Sequence variants of a minibinder for a YqbF domain protein

The target is a YqbF C-terminal domain-containing protein from Bacillaceae.

Target sequence: MPKYIAKAYLVKNGKVIQTDNEVELTEEEAKRLGDKVEAVDPKENDGEGAAGNGKGEDMYTEASIKKLSADEQKAIVEQLEGDLSELTNEEKRINFILENQ

Starting binder: SMFRRVENIARGVAKVFKKMRTAREFLRALDDLIESLKLLGDDELADLLKSVHTTISNNAGPDASMKDVFKTIMTKVPKKYGLLLIVFEQAVNQ

Predicted structure:
């Protein structure tokens, strides 16, 4: 997800972002915010980890998901638009997250 | 959830509050927060912060101290926003 620099106080998902702090936004969100954000150059910031074929750096692994609480796993599932009534245990949530991230 | 978003915004607003010296400065910061919420489509939190903004605007002069602003928030913001008020008070006082 692209990163931006806040040019004013912002709120994303109820969380206050101070001026000059980074925030992850979709392109549509950034468009709506307009000049309240400035894009971080992905080429400069991703160059160290993206020589040739880089992957997104926020990818989850089975190990990293297991360190999260159940509430945190459920939040990720909801962000990925998963159905929590179907994903009733940790293994199901982990598999869903790994397949849909 | 709405409760988590209200808790988060209350904590964030408290941090902003601690940086301000007067009602005018805090109201300007609230304007930025409200506009951000509206632009991203969170009208519920935007309305909540607008109520706080209006309460301060109606009950404190622009040069009022942050002590007076705090008292205005805690005594004049509608009590239906009780979760906001509880978390804000705790965060300001830590």
């Amino acid at each position: 997800m692209p990163k931006y620099i806040a040019k004013a106080y912002l709120v994303k998902n109820g969380k206050v972002i101070q001026t000059d702090n980074e925030v992850e936004l979709t392109e549509e969100e950034a468009k709506r915010l307009g000049d309240k954000v400035e894009a971080v150059d992905p080429k400069e910031n991703d160059g160290e980890g993206a020589a040739g074929n880089g992957k997104g750096e926020d990818m989850y692994t089975e190990a990293s998901i297991k360190k999260l609480s159940a509430d945190e796993q459920k939040a990720i599932v909801e962000q990925l638009e998963g159905d929590l009534s179907e994903l009733t245990n940790e293994e199901k949530r982990i598999n869903f997250i790994l397949e849909n991230q | 959830s709405m409760f988590r978003r209200v808790e988060n915004i209350a904590r964030g607003v408290a941090k902003v509050f601690k940086k301000m010296r007067t009602a005018r400065e805090f109201l300007r910061a609230l304007d930025d927060l409200i506009e951000s919420l509206k632009l991203l489509g969170d009208d519920e939190l935007a309305d909540l912060l607008k109520s706080v903004h209006t309460t301060i605007s109606n009950n404190a002069g622009p040069d009022a101290s942050m002590k007076d602003v705090f008292k205005t928030i805690m005594t004049k913001v509608p009590k239906k926003y009780g979760l906001l008020l509880i978390v804000f008070e705790q965060a300001v006082n830590q």

Every structure and outcome here is computed rather than measured.

1. The first mutant is N8T+I9E+L45T. Binder I9 rests on target V11 and shares a backbone hydrogen bond with target G14, which binder N8 and L45 only graze. Here's what the edits do: they lower predicted affinity, so the starting binder remains the current lead. No reliable pose emerges. Placing a charge against valine is a plausible cause, though no edit is tested alone.

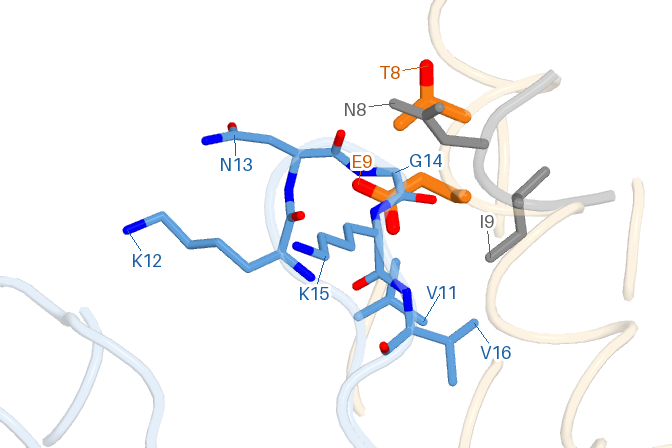
I9E and N8T overlaid on the earlier pose near target V11 through V16, with old side chains gray, new ones orange and target residues blue. Here and below, any dashes link polar atoms that lie close in one sampled model; the text follows the consensus of the predictions, so the two can differ.

2. In R5K+E35L+L39V, the old R5 brushes target G14, E35 leans on target K36, and L39 meets target R32, L33 and K36. With these edits in place, the modelled binder appears to match the current lead, and they are set aside. The pose shifts: both new aliphatic side chains largely release target K36, while binder D32 forms a salt bridge with it. Gains may offset losses.

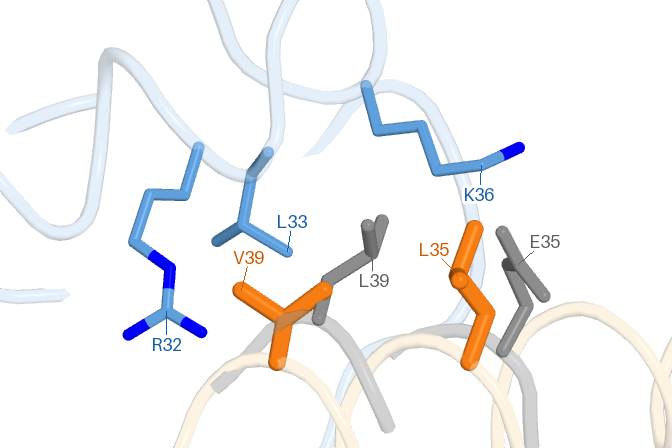
L39V and E35L beside target R32, L33 and K36.

3. L37R replaces a helix 2 leucine that touches target V11. Note that this edit is expected to weaken the complex, so it is dropped. The mutant cannot be placed with confidence, probably because a long, charged arginine suits this nonpolar contact poorly.

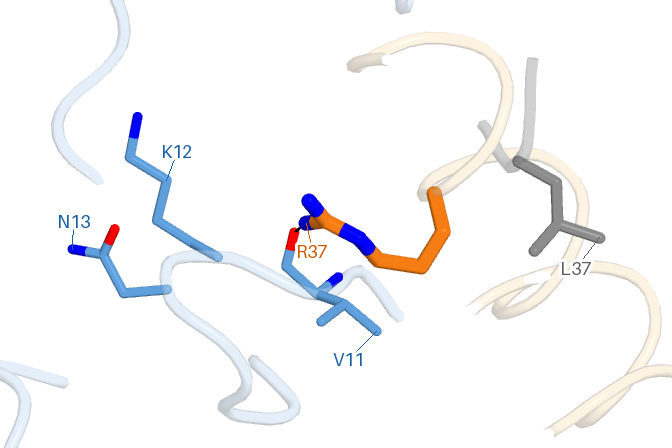
L37R near target V11, K12 and N13.

4. L39P changes the helix 2 leucine lying against target R32, L33 and K36. Checked in silico, it looks like a major downgrade, and leucine stays. The binding pose becomes uncertain. Proline lacks a backbone amide hydrogen and likely distorts the helix, unlike the valine tolerated in mutant 2.

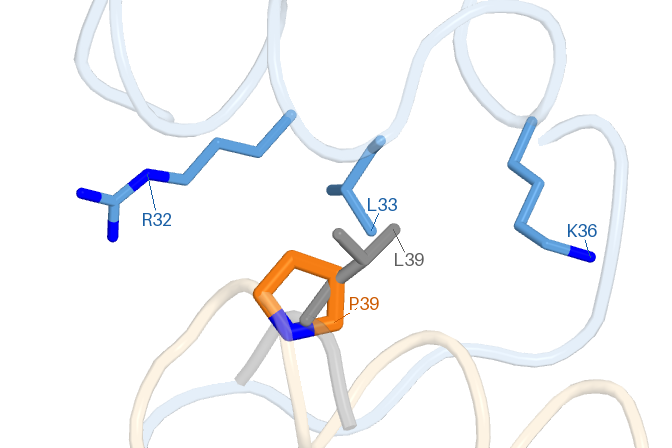
L39P beside target R32, L33 and K36.

5. D32F swaps out a helix 2 aspartate that contacts target A8 and Y9. The prediction is that it weakens binding, so it is not kept. No dependable pose shows why, but a phenyl ring may be too bulky here, or the aspartate's charge may matter.

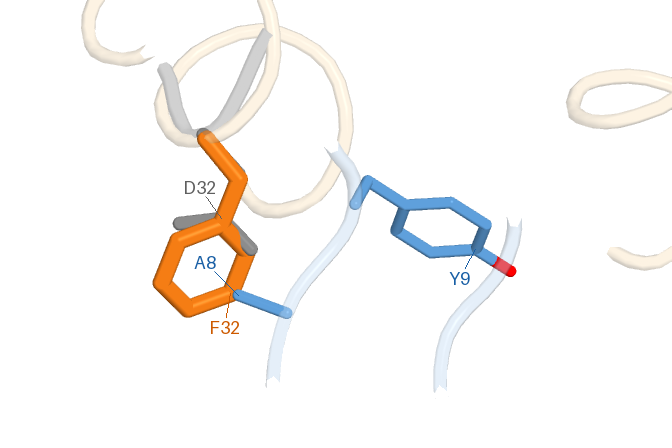
D32F next to target A8 and Y9.

6. L33M alters a helix 2 leucine nestled among target Y9, V11 and V16. With L33M in place, predicted binding rises, and this mutant becomes the current lead. Methionine keeps target V11 and V16 but leaves Y9, while binder L40 gains target K12. The flexible, unbranched side chain may fit the valines better.

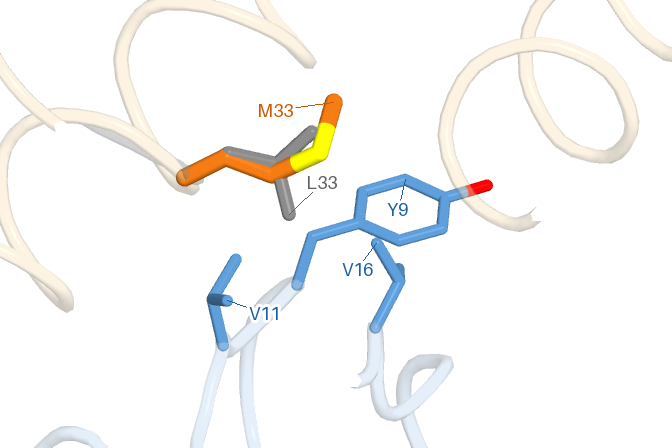
L33M among target Y9, V11 and V16, with the old binder overlaid on the new pose.

7. E7Y changes a helix 1 glutamate with no lasting target contact. Here's what it does to this binder: it leaves computed affinity about the same, and the current lead stands. The tyrosine reaches target L68, but binder L40 loses target K12, perhaps an even trade.

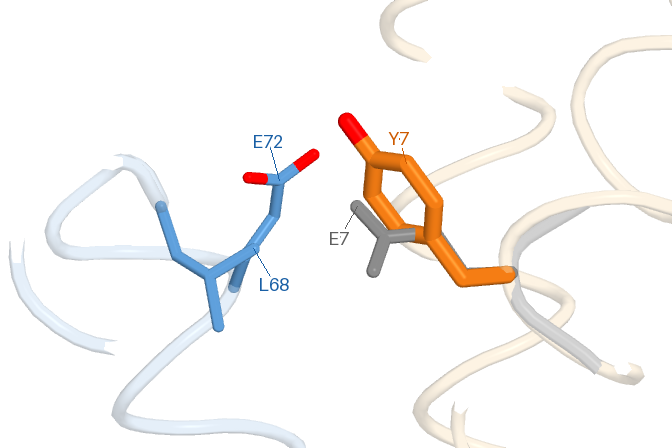
E7Y near target L68 and E72, with the old binder overlaid on the new pose.

8. R5K+E7Y+L84F spans helices 1 and 5. Binder R5 touches target N13 and G14, while E7 and L84 have no consistent partner. With these edits in place, the binder is predicted to outbind the current lead, and all three are carried forward alongside L33M. The pose shifts, yet K5 keeps the same partners and neither new ring finds a steady one. The contacts do not explain the gain or single out an edit.

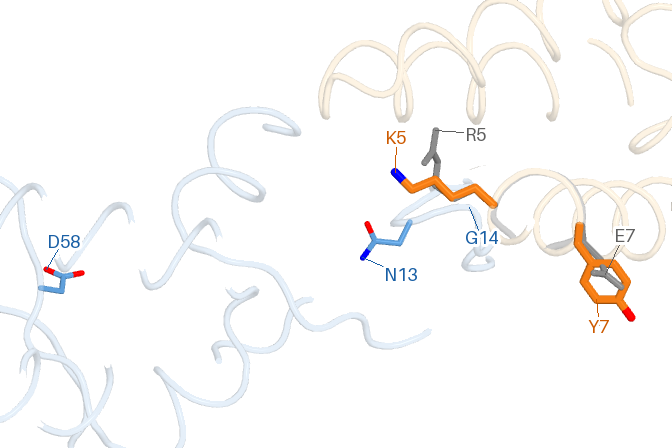
R5K and E7Y with target N13, G14 and D58.

9. D42L replaces a loop aspartate that just grazes target N13. Note that it is expected to weaken the complex greatly, so aspartate is retained. No trustworthy pose results. So slight a contact hardly explains the loss; the aspartate may instead help shape the binder's loop.

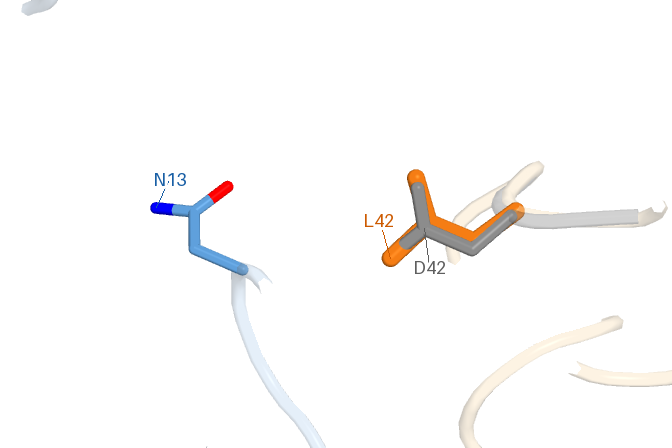
D42L overlaid on the earlier pose beside target N13.

10. K19E reverses the charge of a helix 1 residue hydrogen-bonded to target Q18. Checked in silico, it looks like a wash and is not adopted. The hydrogen bond persists in a shifted pose, and binder I9 settles against target G14. Glutamine both donates and accepts hydrogen bonds, which probably lets it pair with either charge.

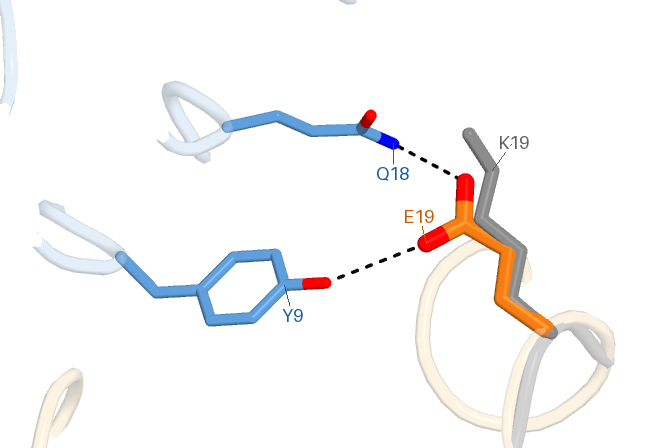
K19E near target Y9 and Q18, with the old binder overlaid on the new pose.

11. L37A trims the helix 2 leucine facing target V11. The expectation is that binding is essentially unchanged, and the current lead keeps leucine. Alanine still reaches target V11. Taken with L37R, this suggests that nonpolar character matters more here than a large side chain.

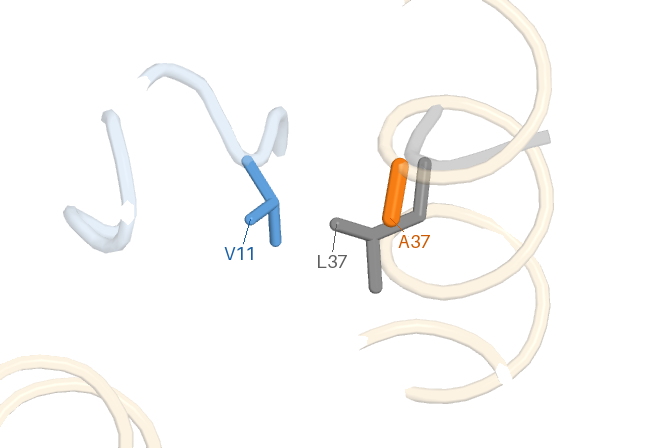
L37A facing target V11.

12. A29Q+D32Y+L40F lies entirely in helix 2, where A29 touches target Y9, D32 touches target A8 and Y9, and L40 touches target K12, E29 and L33. With these edits in place, modelled binding falls sharply, and the mutant is discarded. Its pose is unresolved. All three side chains grow, so crowding is plausible and would fit D32F, but no single edit can be blamed.

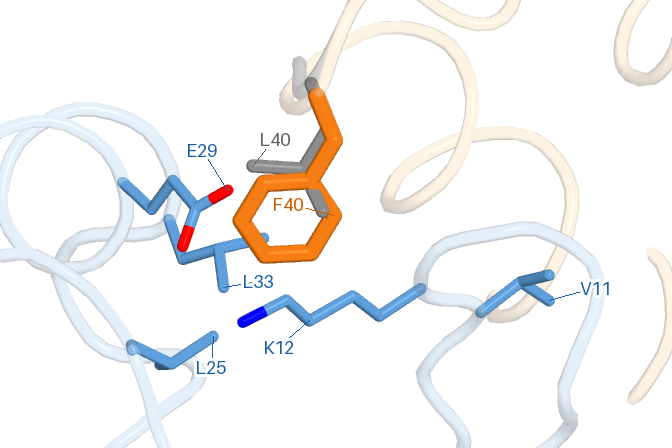
L40F overlaid on the earlier pose near target V11, K12, L25, E29 and L33.

13. Next comes S36M+L39D+L45Y. Binder S36 sits against target L10 and hydrogen-bonds to the backbone of target V11; L39 meets target L33 and K36; L45 skims target G14. Here's what the edits do: they cut predicted affinity steeply, and none is kept. No convincing pose remains. Methionine cannot replace serine's hydroxyl, and aspartate puts charge against a target leucine, so either could contribute.

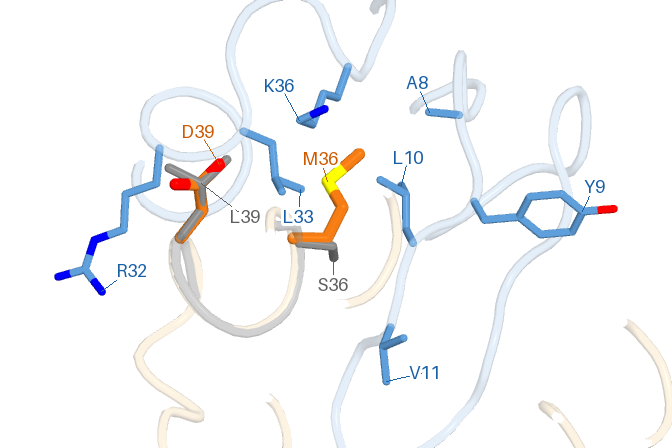
S36M and L39D overlaid on the earlier pose near target L10, V11, R32, L33 and K36.

14. In K5G+A29I+D42F, the old K5 contacts target N13 and G14, A29 contacts target Y9, and D42 brushes target N13. With these edits in place, the modelled binder appears to fall far short of the current lead, which stands. The pose moves, binder G5 and F42 lack steady partners, and target Y9 keeps binder I29 but loses binder M20. Glycine may loosen helix 1, and losing the loop aspartate echoes D42L, though the effects cannot be separated.

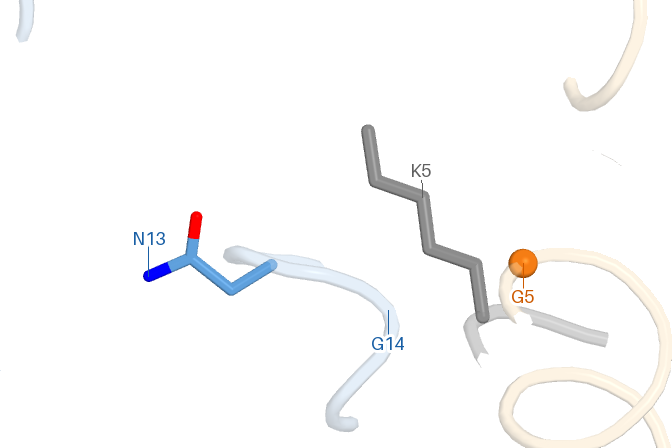
K5G beside target N13 and G14.

15. E89K reverses the charge of a helix 5 glutamate that has no stable target contact. Note that it is expected to strengthen the complex greatly, making this mutant the current lead. Binder K89 forms a salt bridge with target E72, and in the shifted pose binder F3 gains target M59, Y60 and L80. Turning likely repulsion into attraction may draw this side of the binder closer.

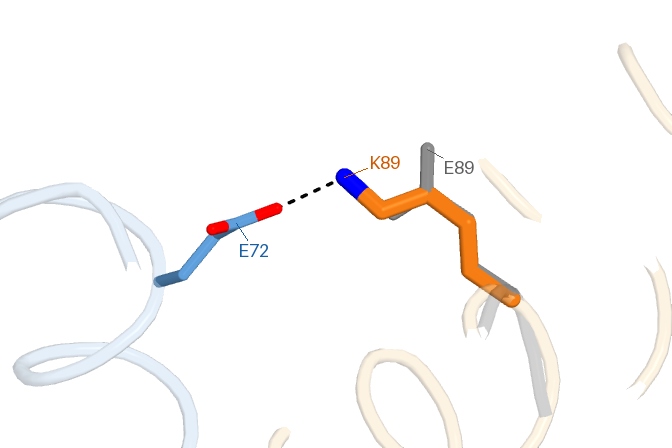
E89K near target E72, with the old binder overlaid on the new pose.

16. V87L lengthens a helix 5 valine resting on target Y60. Checked in silico, it looks like a severe downgrade, so valine stays. Leucine still meets target Y60, but binder G82 loses its backbone hydrogen bond to target Q79, and binder F3 exchanges target N100 and Q101 for I76. Despite some new contacts, the longer side chain may disturb a close fit.

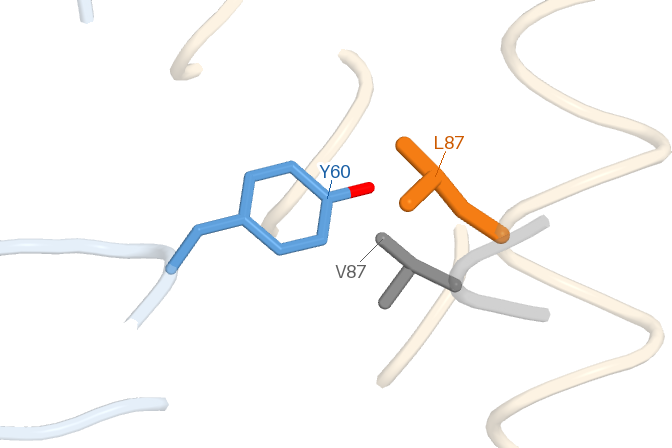
V87L against target Y60.

The best design overall is mutant 15, which carries R5K+E7Y+L33M+L84F+E89K and is predicted to bind far better than the start.

Final sequence: SMFRKVYNIARGVAKVFKKMRTAREFLRALDDMIESLKLLGDDELADLLKSVHTTISNNAGPDASMKDVFKTIMTKVPKKYGLFLIVFKQAVNQ

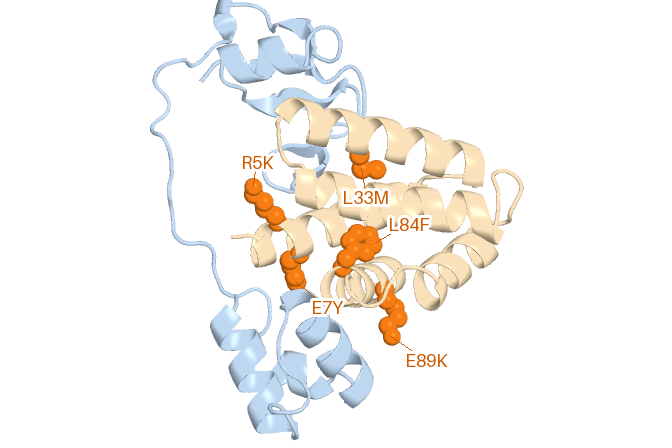
The whole final complex, with the target pale blue, the binder pale orange and side chains that differ from the start as orange spheres.

The predictions favor a binder that covers two target surfaces. Around target Y9, V11 and V16, they favor nonpolar binder side chains: isoleucine at 9, methionine at 33, and leucine or alanine at 37. Binder S36 adds a hydrogen bond to the target backbone, binder L39 and L40 cover target L33, and binder position 19 accepts lysine or glutamate.

On the surface around target Y60, E72 and Q79, they favor a positive charge at binder position 89, the largest gain from a single edit. Binder F3, Y7, L83, I86 and a compact V87 supply the packing, while the backbone at the start of helix 5 hydrogen-bonds to target Q79.

In the binder, the predictions disfavor an aromatic ring at 32, arginine at 37, proline at 39, hydrophobic replacements for D42 and leucine at 87. Negative charge at 9 or 39 is also suspect, though that evidence comes only from combined edits.